# Side-chain replacements in a minibinder against a heme-binding protein

The target was a heme-binding protein from Alphaproteobacteria.

Target sequence: MKMRRDIDFRAAHVCVEAAVSHGLRIGAPLAAAVVDGSARLTAFLRSGSAFVRSTEIAVNKAETAAGFRMETGALYGMVKDNAAVLEGLRSLPGAALFGGGVPIMFADEVIGAIGVSGGSEDQDIECARAGIAAIEALLAGESQAFGNERGLADD

Starting binder sequence: LEMLIKYIRDIAGLIAIVRQKIAKAQAKPGDPEAAKAEKHLRKILKVFQGNFNYFLEAYLEAAAQ

Backbone model:
């Protein structure tokens, strides 16, 4: 029986916080959402000045990246020259076909995805990657036999 | 289970569209643009089929518990 891994809520929280914080540093107030491998919303954070629709779009990007197991920009790039396929994708409720949705990988598996919205497409992608970079050490520690050092600190 | 069913259904619909487009390209033998389109559509099909299989397997495992 296969054991499927999902990002836990602590890593998801760090991920959205890092993405939003990076957005503020580069002048892009934004929303970030992390879903797990079954696309269940696991963490969300929005800067107070992000556009109202950034919340829904961030969630949609995360769900799309998890469901297709690829970046939302790459999904668009793959299908953009095939009108019937593109329109089929656009007809799916909540499908986001522009950059800013990025799968979160561990051991060649998709364990979740982050979606970022509120900046330019390039800014959204940059912030999504900043969120993932911030949790890489947490994910690596989980794969080793050692406990996560921050989670085992006397909390 | 309901999110897995959603993904399976959505991807199955996309697979059907891709296969229909492949069949249309195959109806134009000797057309280099149709051959190029078919090659690209088969790459898309491989990706969608892989995702479908992944979520179907996950659904069957969850349903067996």
């Amino acid at each position: 029986m296969k054991m499927r891994r999902d990002i836990d809520f602590r890593a998801a929280h760090v991920c959205v916080e890092a993405a939003v914080s990076h957005g503020l540093r580069i002048g892009a107030p934004l929303a970030a959402a992390v879903v797990d491998g079954s696309a269940r919303l696991t963490a969300f954070l929005r800067s107070g000045s992000a556009f109202v629709r950034s919340t829904e779009i961030a969630v949609n990007k995360a769900e799309t990246a998890a469901g297709f197991r690829m970046e939302t920009g790459a999904l668009y790039g793959m299908v953009k020259d095939n009108a019937a396929v593109l329109e089929g994708l656009r007809s799916l409720p909540g499908a986001a076909l522009f950059g800013g949705g990025v799968p979160i990988m561990f051991a060649d598996e998709v364990i979740g995805a982050i979606g970022v919205s509120g900046g330019s497409e390039d800014q959204d992608i940059e912030c999504a990657r900043a969120g993932i970079a911030a949790i890489e050490a947490l994910l690596a520690g989980e794969s080793q036999a050692f406990g996560n050092e921050r989670g085992l600190a006397d909390d | 289970l309901e999110m897995l069913i959603k993904y399976i259904r959505d991807i199955a619909g996309l697979i059907a569209i891709v296969r229909q487009k492949i069949a249309k390209a195959q109806a134009k033998p000797g057309d280099p643009e149709a051959a190029k389109a078919e090659k690209h559509l088969r790459k898309i099909l491989k990706v969608f089929q892989g995702n479908f299989n992944y979520f179907l397997e996950a659904y069957l495992e969850a349903a067996a518990q």

All structures and outcomes described here came from computation and interface scoring, and none was measured in the laboratory.

## I11Q

Glutamine replaced I11 in the binder's first helix, a residue that only grazed target G67 and F68. Predicted binding was far weaker, and the starting design remained the parent sequence. The variant could not be placed reliably on the target. Despite its light contacts, the isoleucine may have filled a nonpolar space unsuited to an amide.

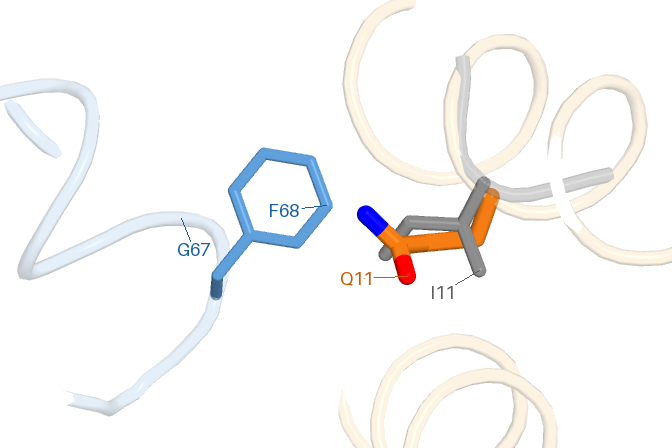
I11Q overlaid on the parent pose, with the old side chain in gray, the new one in orange and target G67 and F68 in blue. In every panel, a dashed line is a polar contact in that particular model; the text follows the consensus of the predictions, so the two can differ.

## L14F

Binder L14, one turn further along, lay against target F68, G88 and L89 and was changed to phenylalanine. The modelled interface deteriorated sharply, leaving no dependable binding geometry. Since both side chains are hydrophobic, the likely difficulty was fitting a larger, flat ring where a branched chain had been.

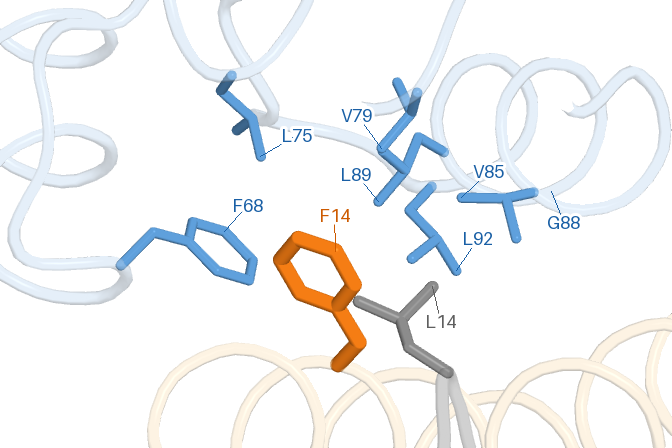
L14F among target F68, L75, V79, V85, G88, L89 and L92.

## K6Y

Near the start of the first helix, tyrosine took the place of binder K6, which brushed target P93. This variant was far inferior by the score and was set aside. Its position on the target was uncertain, and the lysine's marginal contact did not explain so large a loss.

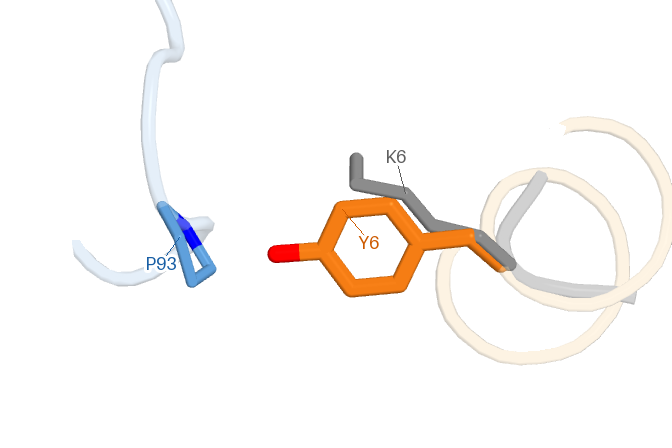
K6Y beside target P93, superimposed on the parent pose.

## I11N

Binder I11, in slight contact with target G67 and F68, was next exchanged for asparagine. Predicted affinity fell steeply, and no trustworthy complex emerged. Amides of two lengths had now behaved alike, suggesting that the loss of hydrophobic character mattered more than reach.

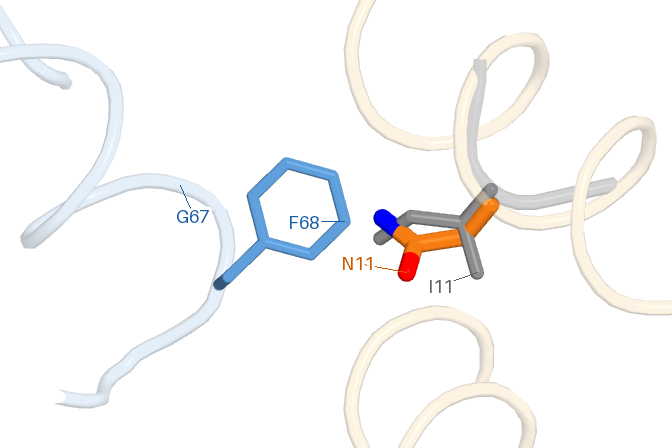
I11N laid onto the parent pose near target G67 and F68.

## I17T

Threonine was substituted for binder I17, which rested on A84 and V85 of a target helix. The result was much weaker predicted binding, without a well-defined arrangement of the partners. Threonine retains the branching of isoleucine but is smaller and carries a hydroxyl, so it probably covered this nonpolar patch poorly.

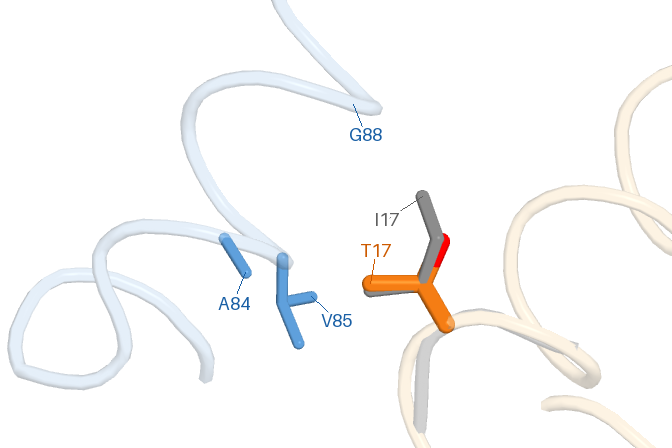
I17T on the parent pose, with target A84, V85 and G88.

## L41R

In the binder's second helix, L41 made only glancing contact with target N82 and V85 and was replaced by arginine. By the score, the variant was greatly inferior to the parent sequence. Its contacts could not be assigned with confidence. A charge may have been unwelcome beside target V85, or the leucine may have helped hold the binder's helices together.

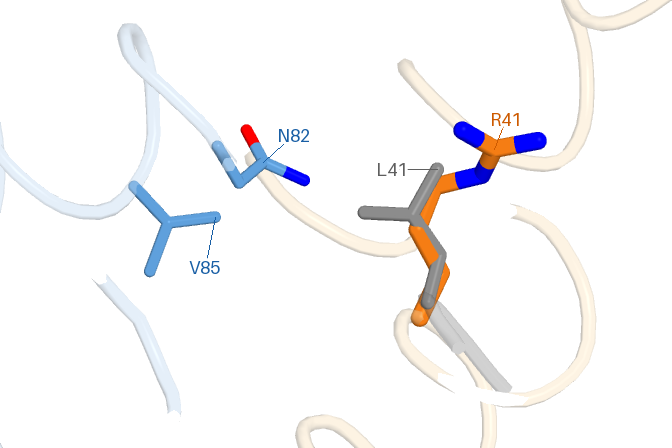
L41R next to target N82 and V85.

## Y54R

Arginine was introduced at binder Y54, whose ring lay against target R4 and R69 and which also formed a hydrogen bond to R4. Predicted affinity dropped markedly, and the tyrosine stayed. No reliable bound structure was obtained, but a positive charge between two target arginines would be expected to bring repulsion in place of favorable aromatic contact.

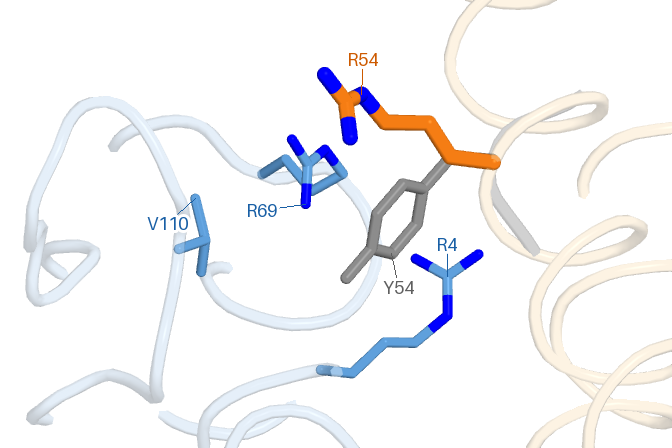
L-shaped view aside, Y54R is overlaid on the parent pose with target R4, R69 and V110.

## L14Y

This variant carried tyrosine in place of binder L14, the neighbor of target F68, G88 and L89. The modelled interface deteriorated severely, and the binding mode was unresolved. As with phenylalanine, the ring was probably too bulky or the wrong shape, and adding a hydroxyl offered no remedy.

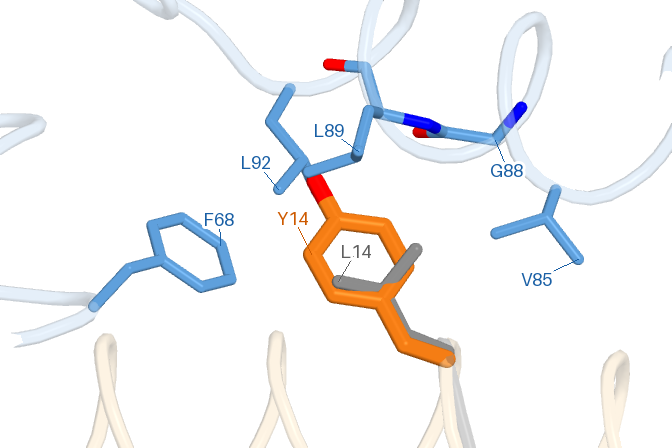
L14Y superimposed on the parent pose amid target F68, V85, G88, L89 and L92.

## E61Q

Toward the end of the second helix, binder E61 formed a salt bridge with target R4. Its conversion to glutamine left predicted binding essentially unchanged, and the replacement was not carried forward.

Q61 made hydrogen bonds to target R4 and the backbone of target K2. Elsewhere, binder E57 gained a salt bridge with R4, and binder Y7 a hydrogen bond to the backbone of target E63. These interactions plausibly compensated for the lost ion pair.

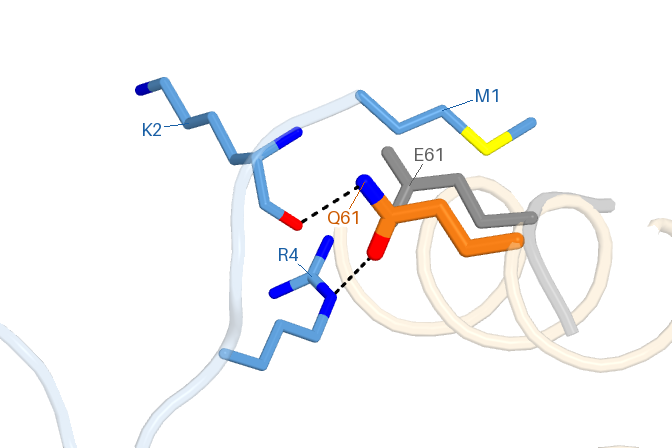
E61Q with target M1, K2 and R4.

## I44A

Binder I44, which met target M78 from the second helix, was shortened to alanine. A large fall in predicted affinity followed, and the binder had no settled placement. A methyl group presumably could not reach far enough to maintain the hydrophobic contact with methionine.

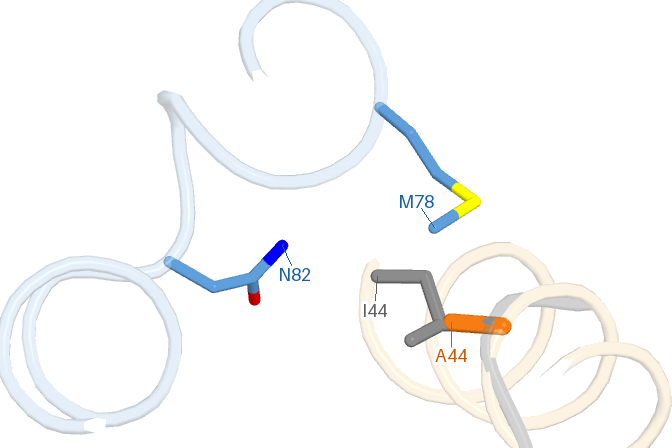
I44A laid onto the parent pose beside target M78 and N82.

## F55A

Alanine replaced binder F55, whose ring covered target G67 and R69. The variant scored as far inferior and gave no credible docked structure. Glycine leaves its backbone accessible to a broad side chain, and removing the ring likely sacrificed that close fit along with the arginine contact.

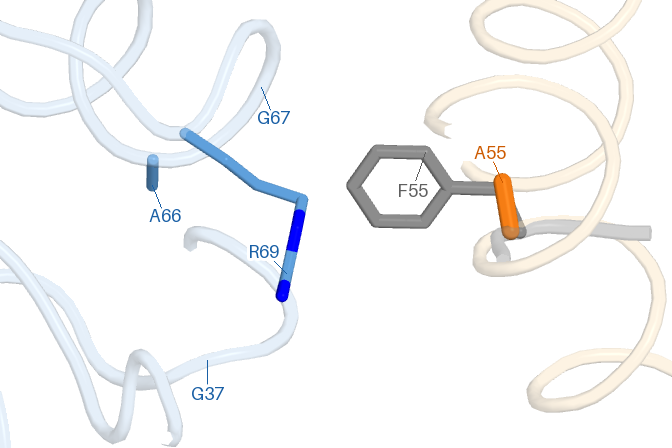
F55A on the parent pose, facing target G37, A66, G67 and R69.

## L41D

Binder L41, at the fringe of target N82 and V85, was changed to aspartate. Predicted binding was weaker, though the loss was smaller than with arginine. The geometry of the complex was again uncertain. With both charge signs disfavored, the position appeared to prefer a nonpolar residue, whether for the interface or for the binder's own fold.

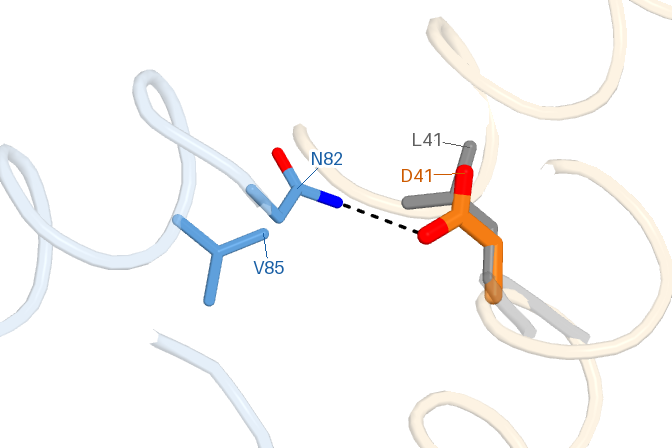
L41D near target N82 and V85.

## L14H

Histidine was placed at binder position 14, where leucine contacted target F68, G88 and L89. Predicted affinity fell far below that of the parent sequence, and no new contacts could be established reliably. Imidazole is both flat and polar, and probably matched neither the shape nor the chemistry of the site.

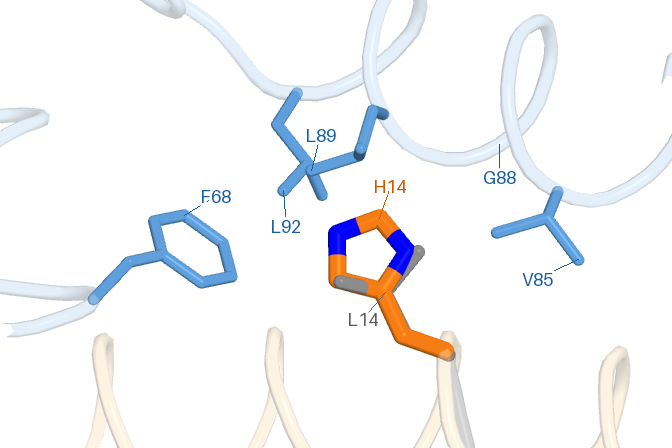
L14H overlaid on the parent pose with target F68, V85, G88, L89 and L92.

## L14E

The same binder leucine, set against target F68, G88 and L89, was then replaced by glutamate. The modelled interface deteriorated greatly, with no convincing bound orientation. Burying a carboxylate on this nonpolar surface would likely carry a heavy desolvation cost. Leucine was retained, having outranked aromatic, polar and charged alternatives.

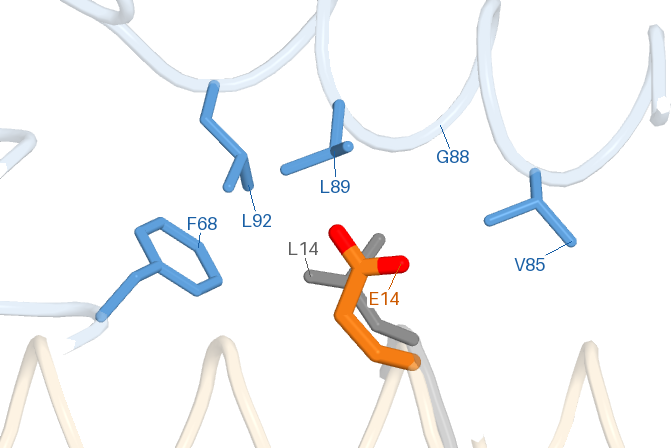
L14E on the parent pose, surrounded by target F68, V85, G88, L89 and L92.

## Y7I

Isoleucine replaced Y7 in the binder's first helix, where the tyrosine leaned on target A39 and G67. Predicted binding was much stronger, and this variant became the parent sequence.

I7 kept only the G67 contact, but others appeared: binder M3 met target A39, binder L4 met target S38, and binder L14 extended its contacts to target L92. The more compact side chain may have let the helix settle closer to the target, spreading the benefit over several turns.

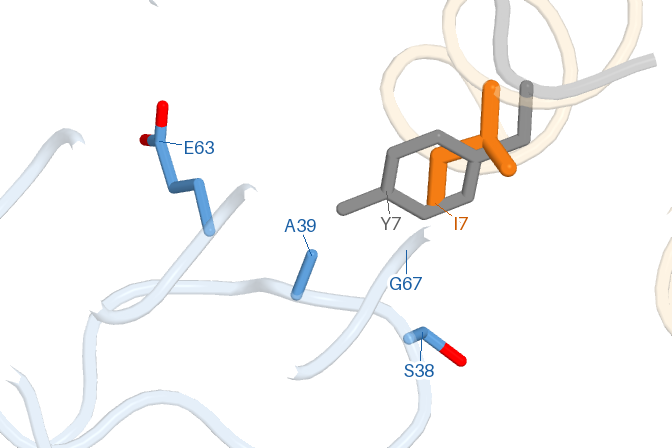
Y7I with target S38, A39, E63 and G67.

## K21E

In the new parent sequence, binder K21 lay against target A84, and glutamate reversed its charge. Predicted affinity rose, and Y7I+K21E was carried forward.

E21 still touched A84 and gained no salt bridge, while binder F48 lost its contact with target V85. The contacts therefore did not explain the improvement. Longer-range electrostatics or a better charge balance in this lysine-rich part of the binder may have contributed.

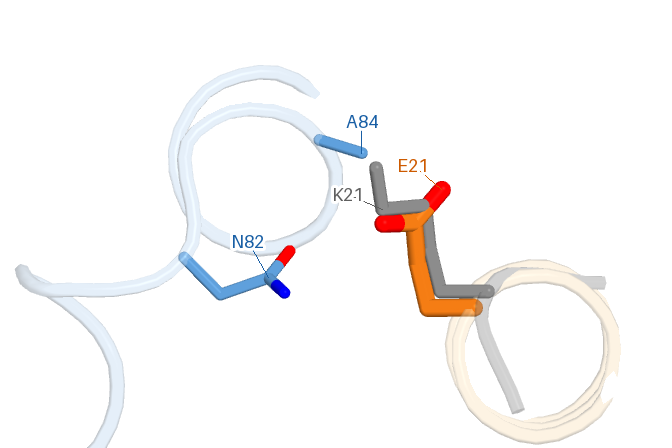
K21E beside target N82 and A84.

## I7T

Binder I7, seated against target G67, was exchanged for threonine. The variant was inferior by the score, so isoleucine was kept.

T7 only skimmed G67. Binder M3 and L4 lost their contacts with target E63 and S38, respectively, and binder K6 lost a hydrogen bond to the backbone of target P93. Position 7 seemed to need enough nonpolar bulk to anchor this end of the helix, though less than a tyrosine ring.

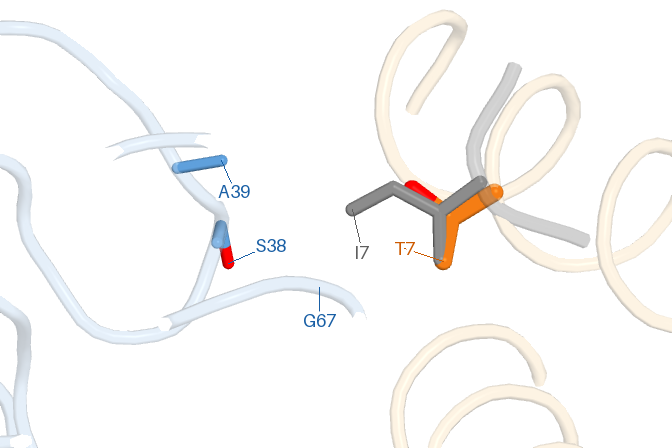
I7T near target S38, A39 and G67.

## N53D

Aspartate replaced N53, a residue of the binder's second helix with no persistent target contact. The modelled interface neither improved nor deteriorated appreciably, and the parent sequence was retained. D53 also found no lasting partner on the target, which probably accounted for the tolerance of its charge.

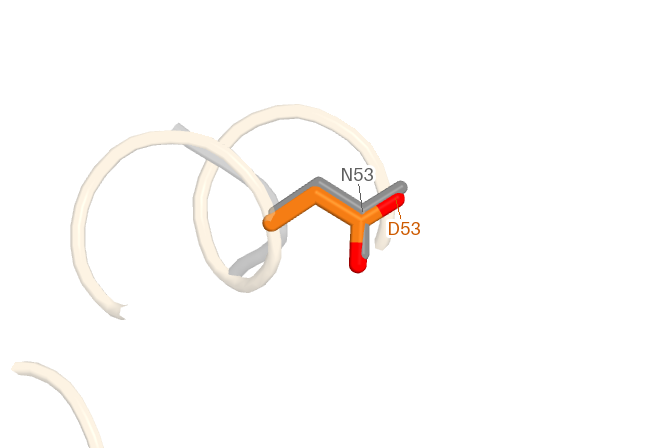
N53D, with no target residue close enough to be drawn.

## The final design

The best design was Y7I+K21E, with far stronger predicted binding than the starting sequence.

Final binder sequence: LEMLIKIIRDIAGLIAIVRQEIAKAQAKPGDPEAAKAEKHLRKILKVFQGNFNYFLEAYLEAAAQ

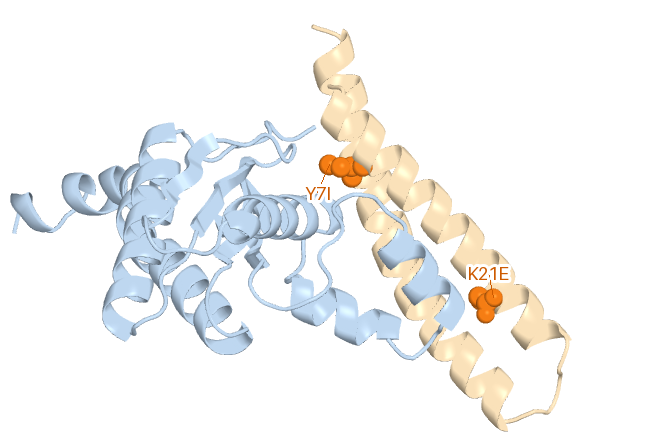
The whole final complex, with the target in pale blue, the binder in pale orange and the side chains changed by Y7I+K21E as orange spheres.

## What the predictions favored

Along the binder's first helix, the predictions favored aliphatic side chains of closely matched size: I7 against target G67, L14 against target F68, G88, L89 and L92, and I17 against target A84 and V85. Aromatic rings were disfavored at positions 7 and 14, as were the polar replacements tested at all three. Glutamate was preferred to lysine at binder position 21, for reasons that remained unclear.

On the second helix, the modelled interface relied on a substantial hydrophobic residue, I44, against target M78, and on the aromatic pair Y54 and F55 against target R4, G67 and R69. Binder E57 and E61 formed salt bridges with target R4 in the final model, although glutamine had served about as well at position 61. Binder H40 and N51 made hydrogen bonds to the backbones of target M78 and F68, respectively, but their importance was not tested.

Light contact did not make a binder position free to vary: I11, L41 and K6 all outranked their replacements. Overall, the predictions favored preserving these residues and the snug nonpolar fit of both helices, while avoiding amides at binder position 11, charges at 14 or 41, truncation to alanine at 44 or 55, and a positive charge at 54 facing the target's arginines.